User: A phenylalanine at the tip of a helix sits in the site that this antibody Fv covers on arsenate reductase from Flavobacteriaceae.

Target: MIVIYQHPKCKAAKKCVKILETDFKQNQEVTYEGLDVTEEDLKRIIKILDCKPIDLIKLGHTIWKTLLRFIDFSDDELIKVMLHYPLIIKSPIVINGNKAVIGRPPELIKHII

Starting Fv: VH: EVQLQESGPSLVKPSQTLSLTCSVTGDSISRRVWSWIRKFPGNKLEYMGYIGPEDETYYHPSLKSRISITRDTSKNQYYLQLNSVTTEDTATYYCARNSQAYWGQGTSVTVSS VL: DIVLTQSPATLSVTPGDSVSLSCRASQSVPFLLHWYQQKSHESPRLLIKYADTRVSGIPSRFSGSGSGTDFTLSINSVETEDFGMYFCQQLGSPHSTFGGGTKLEIK

A model of the two together, with the target as the first chain:
């Protein structure tokens, strides 16, 4: 089962699904989730991605550029930032079992089958 | 350990320019946001402004016409200049690192004829 | 500007009492709020960062809570060295502001 975490109306997520259907003949079910997730979910996503919390953040987002980048956050504090400012989280995040990728560009999903 | 130390005159005459220096050890001023804050008689704290890693500055709106914050990264120092002072600028002046809230010891400045 | 309103302005207590200090923001600062203690002739000392995280070296009797606009600093069993001024600071906008302070004094 493939789970796609996304902001509403994410075009990149649709492109991910199209690539799975046309290029890789994927028949697994696809489930969609919002990125207004719990702390537990966010920690789990980070663990599967095997990344640092900063890697999930849209560094081009206005609130990051004008405010948050000037603050020295620890990894745990960045997780709290993402819980309070979910719009700064990169979308989509695609999970297939124990593998995950940030689907930007959408072609990166080929690394998780 | 990060340490900040203010230096400058303790007495300034009205209409003159107040100039203060903050000397920083244990961290590079090129990487963070460095602030000036003052405490008036009566225990009111005012955030005066900051200088950031790309020389971007922010100034409190009430001070914008007469404040300047600058830095010299080769000396690891940053500076406050406050023009046209009045007796209402009498305060203890602190330099501080914004993100971790390291503060200098403070320097008392009296504006008096 | 985001206005921080601290209450009460003065809190008179006996050592051993437990107290709560309030800081209310005029706009949401979600969790970007610091608590400081300042004793006479000293610089401010950071107690609690980001609403609820006690800074290393701060006694466990200090704790912070709240989010959005309403924040509380709690001191469980006040000690004689705790008397002084307490300030909140918000970092939830580009121009930071401070509350007016609460004076914690011996009854």
């Amino acid at each position: 089962m493939i789970v796609i975490y996304q902001h509403p109306k994410c075009k990149a997520a649709k492109k991910c699904v199209k690539i799975l259907e046309t290029d890789f003949k994927q028949n697994q079910e696809v489930t969609y989730e919002g990125l207004d997730v719990t702390e537990e979910d966010l920690k789990r996503i980070i663990k599967i991605l095997d990344c640092k919390p900063i890697d999930l953040i849209k560094l081009g987002h206005t609130i990051w550029k004008t405010l948050l980048r000037f603050i020295d956050f620890s990894d745990d504090e960045l997780i709290k930032v993402m819980l309070h400012y979910p719009l700064i989280i990169k979308s989509p995040i695609v999970i297939n079992g124990n593998k995950a990728v940030i689907g930007r560009p959408p072609e990166l999903i080929k690394h998780i089958i | 350990e990060v340490q900040l130390q203010e230096s400058g005159p303790s007495l300034v005459k009205p209409s003159q320019t107040l100039s203060l220096t903050c000397s920083v050890t244990g961290d590079s001023i090129s990487r963070r946001v460095w602030s000036w804050i003052r405490k008036f008689p009566g225990n009111k704290l005012e955030y005066m402004g900051y200088i950031g890693p790309e020389d971007e500055t922010y100034y409190h709106p009430s001070l914008k016409s007469r404040i300047s914050i600058t830095r010299d990264t080769s000396k690891n120092q940053y500076y406050l200049q406050l023009n046209s002072v009045t007796t209402e600028d009498t305060a203890t002046y602190y330099c501080a690192r914004n993100s971790q809230a390291y503060w200098g010891q403070g320097t008392s400045v009296t504006v008096s004829s | 500007d985001i206005v921080l309103t601290q209450s009460p302005a003065t809190l008179s207590v006996t050592p051993g009492d437990s107290v709560s200090l309030s800081c209310r923001a005029s706009q949401s600062v979600p969790f970007l709020l610091h608590w400081y203690q300042q004793k006479s002739h000293e610089s401010p000392r950071l107690l609690i960062k980001y609403a609820d995280t006690r800074v290393s070296g701060i006694p466990s009797r200090f704790s912070g809570s709240g989010s959005g606009t309403d924040f509380t600093l709690s001191i469980n069993s006040v000690e004689t060295e705790d008397f002084g001024m307490y300030f909140c600071q918000q970092l939830g906008s580009p121009h930071s502001t401070f509350g007016g302070g609460t004076k914690l004094e011996i009854k």

What surrounds it?

Model: That is Phe70, in a patch of hydrophobic side chains mixed with the charged Arg69, Asp72, Glu77 and Lys80. Binder residues carry HC (heavy chain) or LC (light chain), numbered sequentially along each; unmarked residues are the target's. All structures and binding outcomes here are computed, not measured.

User: The first trial is LC Tyr50Leu + LC Asp52Ser, in CDR-L2. The tyrosine rests against Ile71, Phe73 and Glu77, and the aspartate pairs with Lys80. Which direction does binding move?

Model: Predicted binding stays flat, so the start remains the running best. The leucine keeps those neighbours, while the serine only grazes Lys80. HC Glu56 slips off Phe70, but a new hydrogen bond from LC Thr53 to Glu77 may offset the losses.

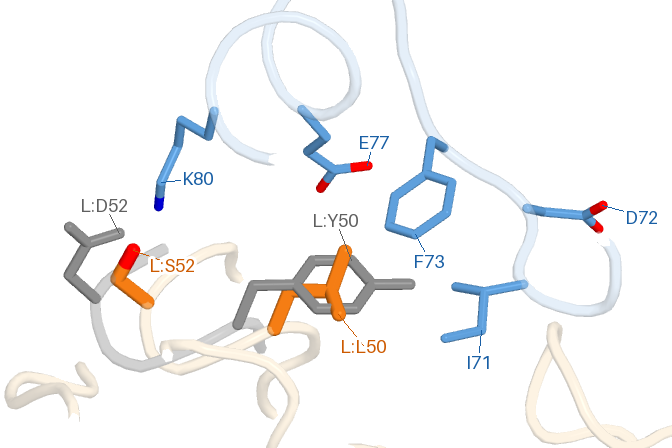
LC Tyr50Leu + LC Asp52Ser near Ile71, Phe73, Glu77 and Lys80, with old side chains gray, new ones orange and target residues blue. These views use one predicted model apiece and draw its polar contacts as dashes; the text goes by what most predictions agree on, which may be fewer bonds.

User: LC Lys49His replaces a framework lysine that forms a salt bridge with Glu77. Tell me if it compromises binding.

Model: Yes, severely, in the prediction, and no reliable pose emerges. Shorter and mostly neutral, histidine probably cannot sustain that bridge.

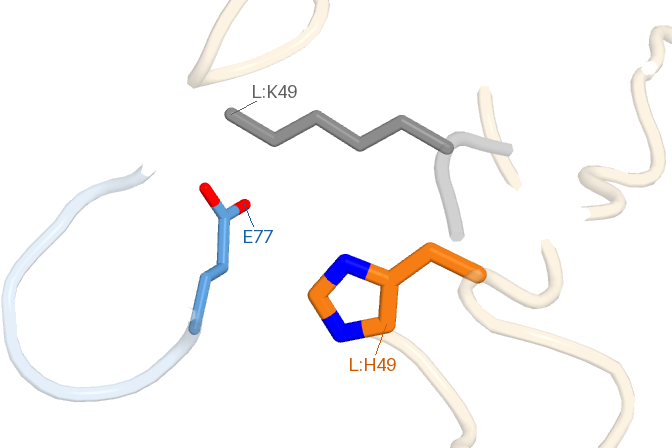
LC Lys49His beside Glu77.

User: Take LC Tyr50Trp + LC Leu91Ile. The tyrosine lies against Ile71, Phe73 and Glu77; the CDR-L3 leucine brushes Leu67 and Ile71. Is affinity enhanced over the running best?

Model: No, computed affinity is greatly diminished. Both positions keep their contacts, and the tryptophan adds a hydrogen bond to Glu77, so the contacts don't explain the drop.

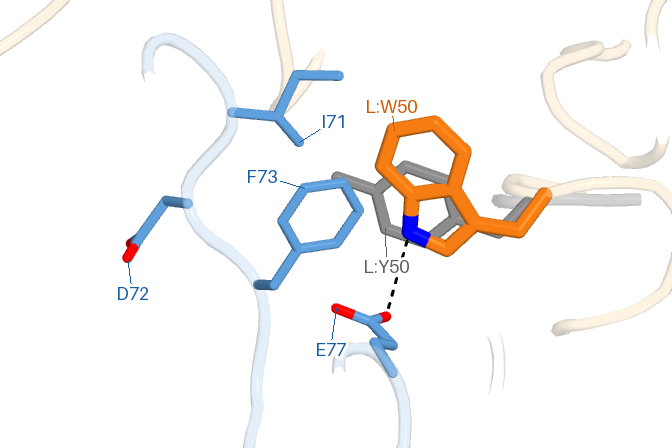
LC Tyr50Trp with Ile71, Phe73 and Glu77.

User: LC Pro30Met + LC Tyr50Thr changes that tyrosine and a CDR-L1 proline touching His84 and Tyr85. Which way does binding go?

Model: Downward, as modelled. Methionine keeps the proline's partners. Threonine hydrogen-bonds to Glu77 but gives up the tyrosine's packing, and HC Glu56 leaves Phe70. Lost hydrophobic cover is a plausible cause, though neither change is isolated.

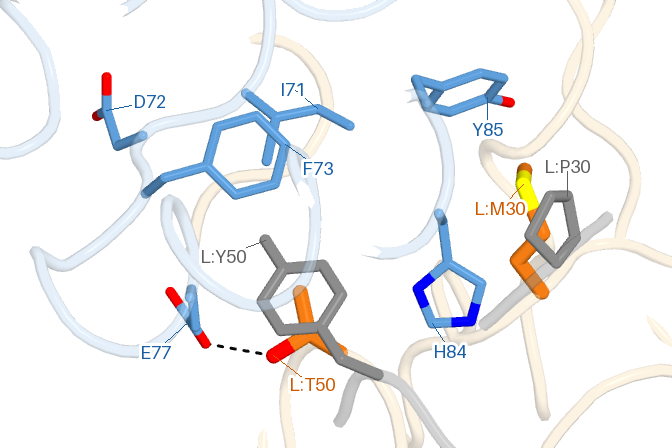
LC Pro30Met + LC Tyr50Thr with Ile71, Phe73, Glu77, His84 and Tyr85.

User: HC Ser99, in CDR-H3, skims Phe70, Ile71 and Asp72. Tell me if HC Ser99Trp compromises binding.

Model: Yes, predicted binding falls steeply. The tryptophan does pack against Phe70 and Ile71, but its bulk may strain the surrounding fit.

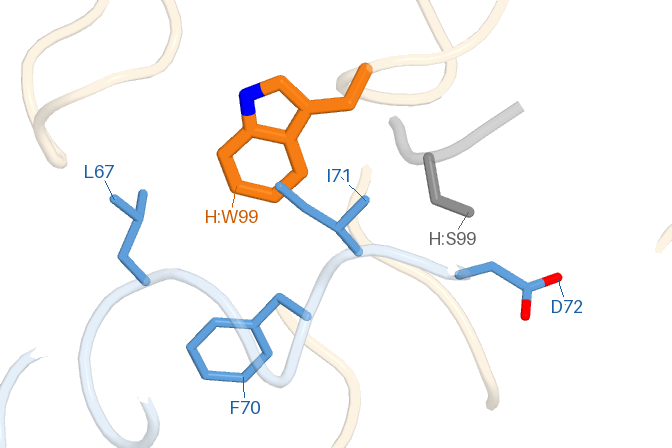
HC Ser99Trp near Phe70, Ile71 and Asp72.

User: In CDR-H1, HC Arg32 pairs with Asp72; in CDR-L1, LC Phe31 contacts Lys80, Val81 and His84. Does HC Arg32Val + LC Phe31Trp enhance affinity?

Model: No, expected affinity is diminished. Valine touches Asp72 without balancing its charge. Tryptophan trades Lys80 for Tyr85, and LC Pro30 loses His84 and Tyr85. Either the missing salt bridge or the larger ring could be responsible.

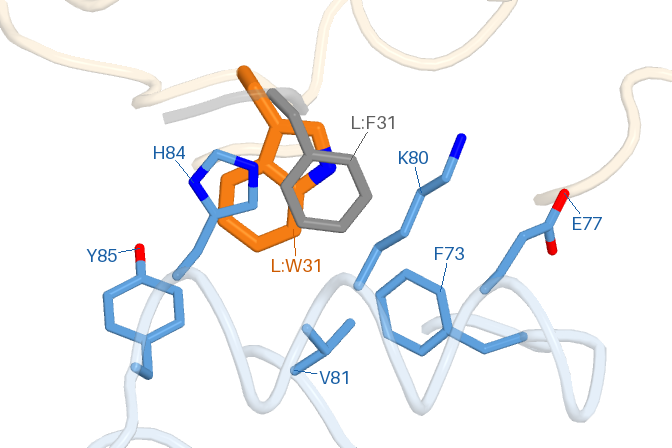
LC Phe31Trp among Lys80, Val81, His84 and Tyr85.

User: LC Ser93, in CDR-L3, grazes Leu67. Which direction does binding move with LC Ser93Trp?

Model: Sharply downward in the model, with no trustworthy placement of the binder. There may be no room for so large a ring.

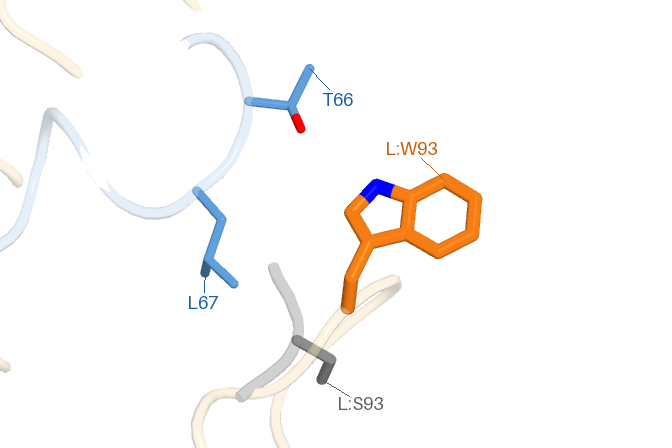
LC Ser93Trp near Thr66 and Leu67.

User: HC Gly52Ser + HC Ala101Tyr alters CDR-H2 and CDR-H3 residues that have no lasting target contact. Tell me if it compromises binding.

Model: Yes, predicted binding weakens. The serine reaches Phe70 while HC Glu56 loses it, and the tyrosine finds no steady partner. Either change might unsettle its loop.

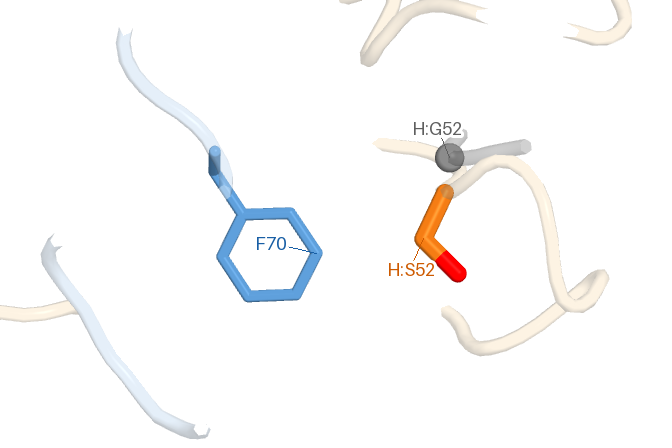
HC Gly52Ser beside Phe70.

User: LC Pro30Lys replaces the proline against His84 and Tyr85. Does this variant show enhanced affinity?

Model: Yes, computed affinity is enhanced, making it the running best. Lysine packs on Tyr85 and hydrogen-bonds to the His84 backbone, while LC Leu91 settles against Ile71. A long side chain with a donor at its tip seems to suit this helix end.

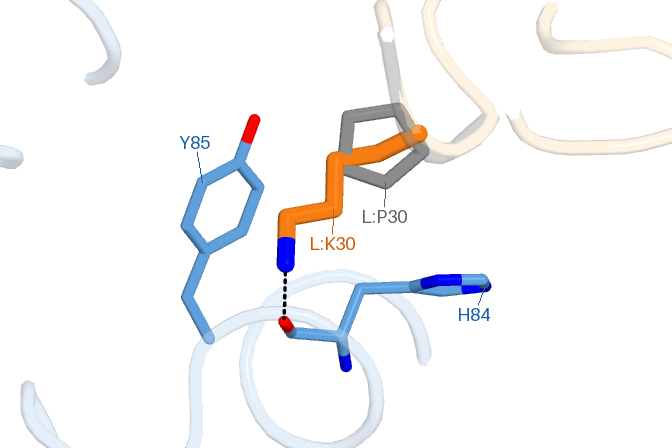
LC Pro30Lys with His84 and Tyr85.

User: HC Val33, in CDR-H1, touches Phe70, and LC Phe31 lies on Lys80, Val81 and His84. Where does binding move with HC Val33Thr + LC Phe31Leu?

Model: Upward, by prediction, and both changes join the running best. Each position keeps its partners, and LC Lys49 now also packs against Glu77. The smaller leucine may seat better on the helix, but the threonine could equally deserve the credit.

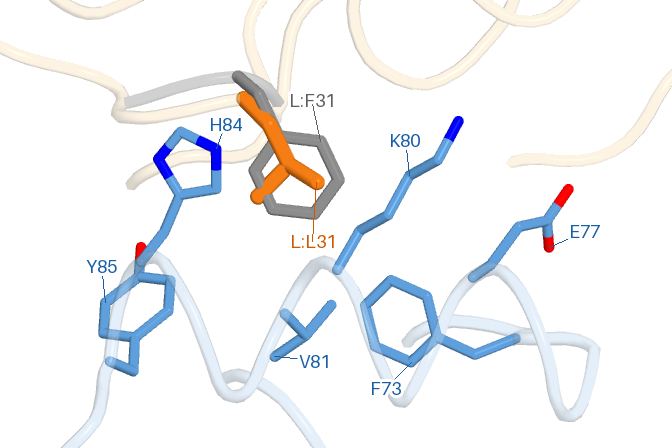
LC Phe31Leu among Lys80, Val81, His84 and Tyr85.

User: LC Lys30Pro restores the proline where lysine contacts Tyr85 and His84, including the latter's backbone. Tell me if it compromises binding.

Model: Yes, modelled binding declines. Proline touches both residues and makes a backbone hydrogen bond to Tyr85, but the bond to His84 goes, as does LC Lys49's packing on Glu77. The lysine appears to matter in this background too.

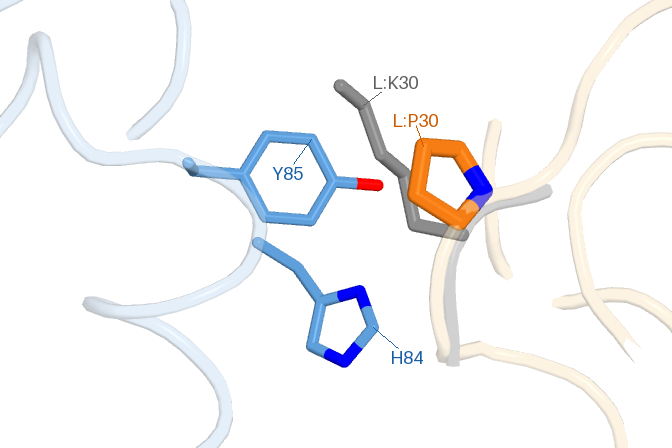
LC Lys30Pro with His84 and Tyr85.

User: LC Gly92, in CDR-L3, only brushes Leu67. Does LC Gly92Trp enhance affinity over the running best?

Model: No, predicted affinity is far lower, and the pose is uncertain. The loop may need glycine's small size or flexibility.

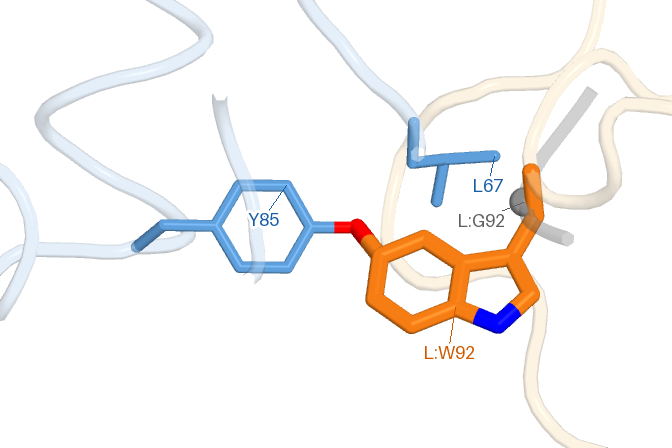
LC Gly92Trp near Leu67 and Tyr85.

User: LC Leu91 now rests on Ile71. Which direction does binding move with LC Leu91Phe?

Model: Nowhere; it is expected to stay about level, and the leucine is kept. Phenylalanine also rests on Ile71, apparently doing the same hydrophobic job.

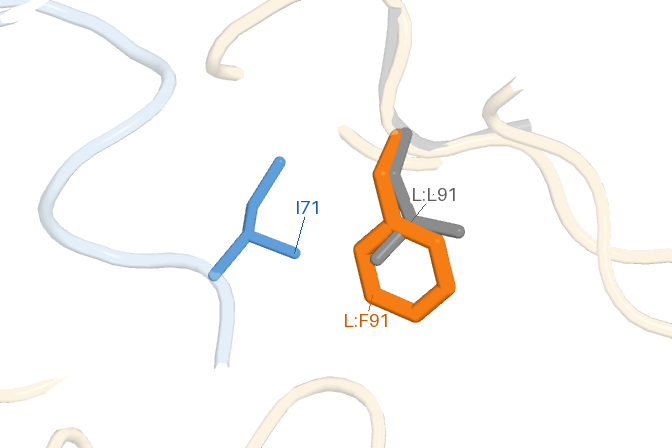
LC Leu91Phe beside Ile71.

User: LC Leu32, in CDR-L1, packs against Phe73 and Tyr85. Tell me if LC Leu32Met compromises binding.

Model: Yes, heavily, as computed. Methionine keeps Tyr85 but loses Phe73. HC Arg97 also loses its salt bridge to Asp72, and LC Tyr50 loses Ile71 and its hydrogen bond to the Asp72 backbone. Leucine's branched shape probably braces this target loop for its other partners.

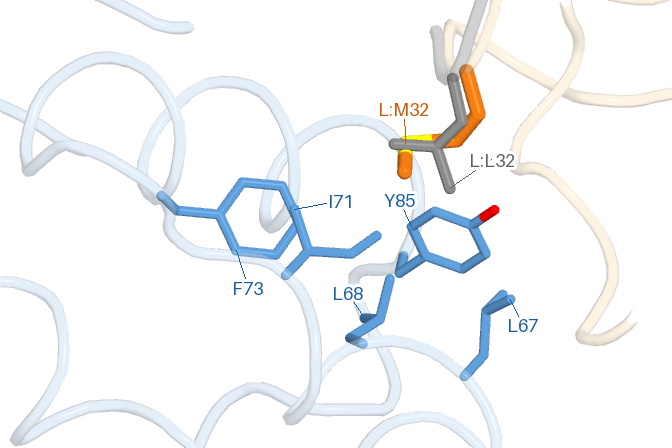
LC Leu32Met near Ile71, Phe73 and Tyr85.

User: LC Lys30Gly removes the side chain that packs on His84 and Tyr85 and bonds to the His84 backbone. Is affinity enhanced?

Model: No, it is predicted to be much diminished. Glycine scarcely reaches Tyr85. Losing both packing and bond likely explains why it fares worse than proline.

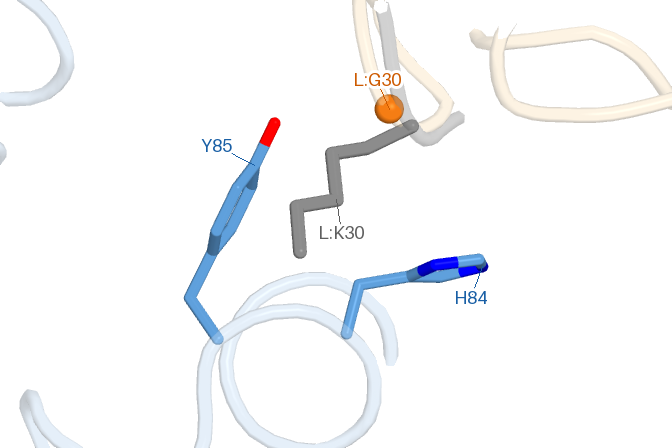
LC Lys30Gly with His84 and Tyr85.

User: HC Tyr50, in CDR-H2, lies against Phe70, and LC Lys49 packs and pairs with Glu77. Which way does binding go with HC Tyr50Ala + LC Lys49Glu?

Model: Far downward in the prediction, with no dependable pose. Alanine would uncover Phe70, and glutamate would face a like charge in Glu77; either could account for it.

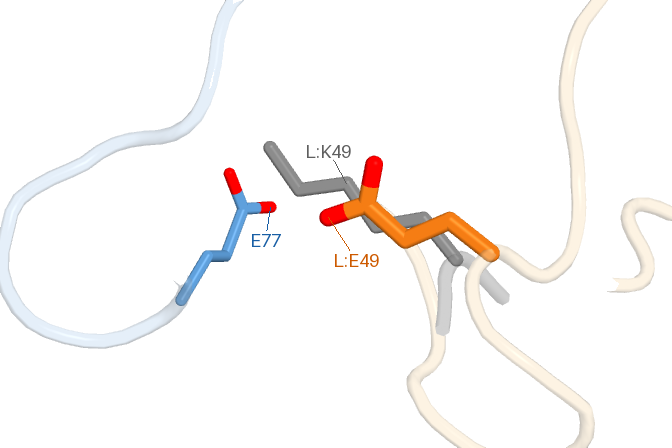
LC Lys49Glu beside Glu77.

User: Which design is best overall?

Model: The one carrying HC Val33Thr + LC Pro30Lys + LC Phe31Leu. It is predicted to bind far better than the start, with a confidently modelled interface.

Its sequences: VH: EVQLQESGPSLVKPSQTLSLTCSVTGDSISRRTWSWIRKFPGNKLEYMGYIGPEDETYYHPSLKSRISITRDTSKNQYYLQLNSVTTEDTATYYCARNSQAYWGQGTSVTVSS VL: DIVLTQSPATLSVTPGDSVSLSCRASQSVKLLLHWYQQKSHESPRLLIKYADTRVSGIPSRFSGSGSGTDFTLSINSVETEDFGMYFCQQLGSPHSTFGGGTKLEIK

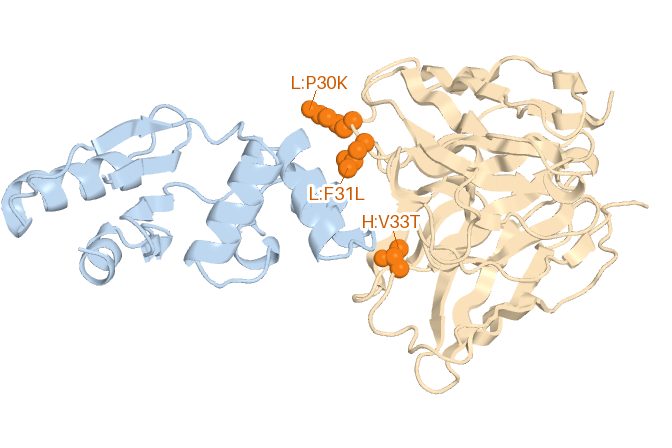
The whole final complex, with the target pale blue, the binder pale orange and side chains that differ from the start as orange spheres.

User: What does this target want from a binder?

Model: The predictions favor hydrophobic cover bordered by complementary charges. The clearest preferences are lysine at LC 49 for Glu77, leucine at LC 32 against Phe73 and Tyr85, and a long hydrogen-bond donor, lysine, at LC 30 for the His84 backbone.

LC Tyr50 and LC Leu91 cover Ile71, with phenylalanine tolerated at LC 91, and LC Leu31 lies along Lys80, Val81 and His84. HC Thr33, HC Tyr50 and HC Glu56 surround Phe70, whose backbone bonds to HC Asn98. Salt bridges join HC Arg32 and HC Arg97 to Asp72, HC Glu56 to Arg69, and LC Asp52 to Lys80, though the last appears dispensable. None of the positions around Phe70 or in those bridges is tested alone.

The predictions argue against tryptophan at HC 99, LC 92 or LC 93, methionine at LC 32, glycine at LC 30, and losing the positive charge at LC 49.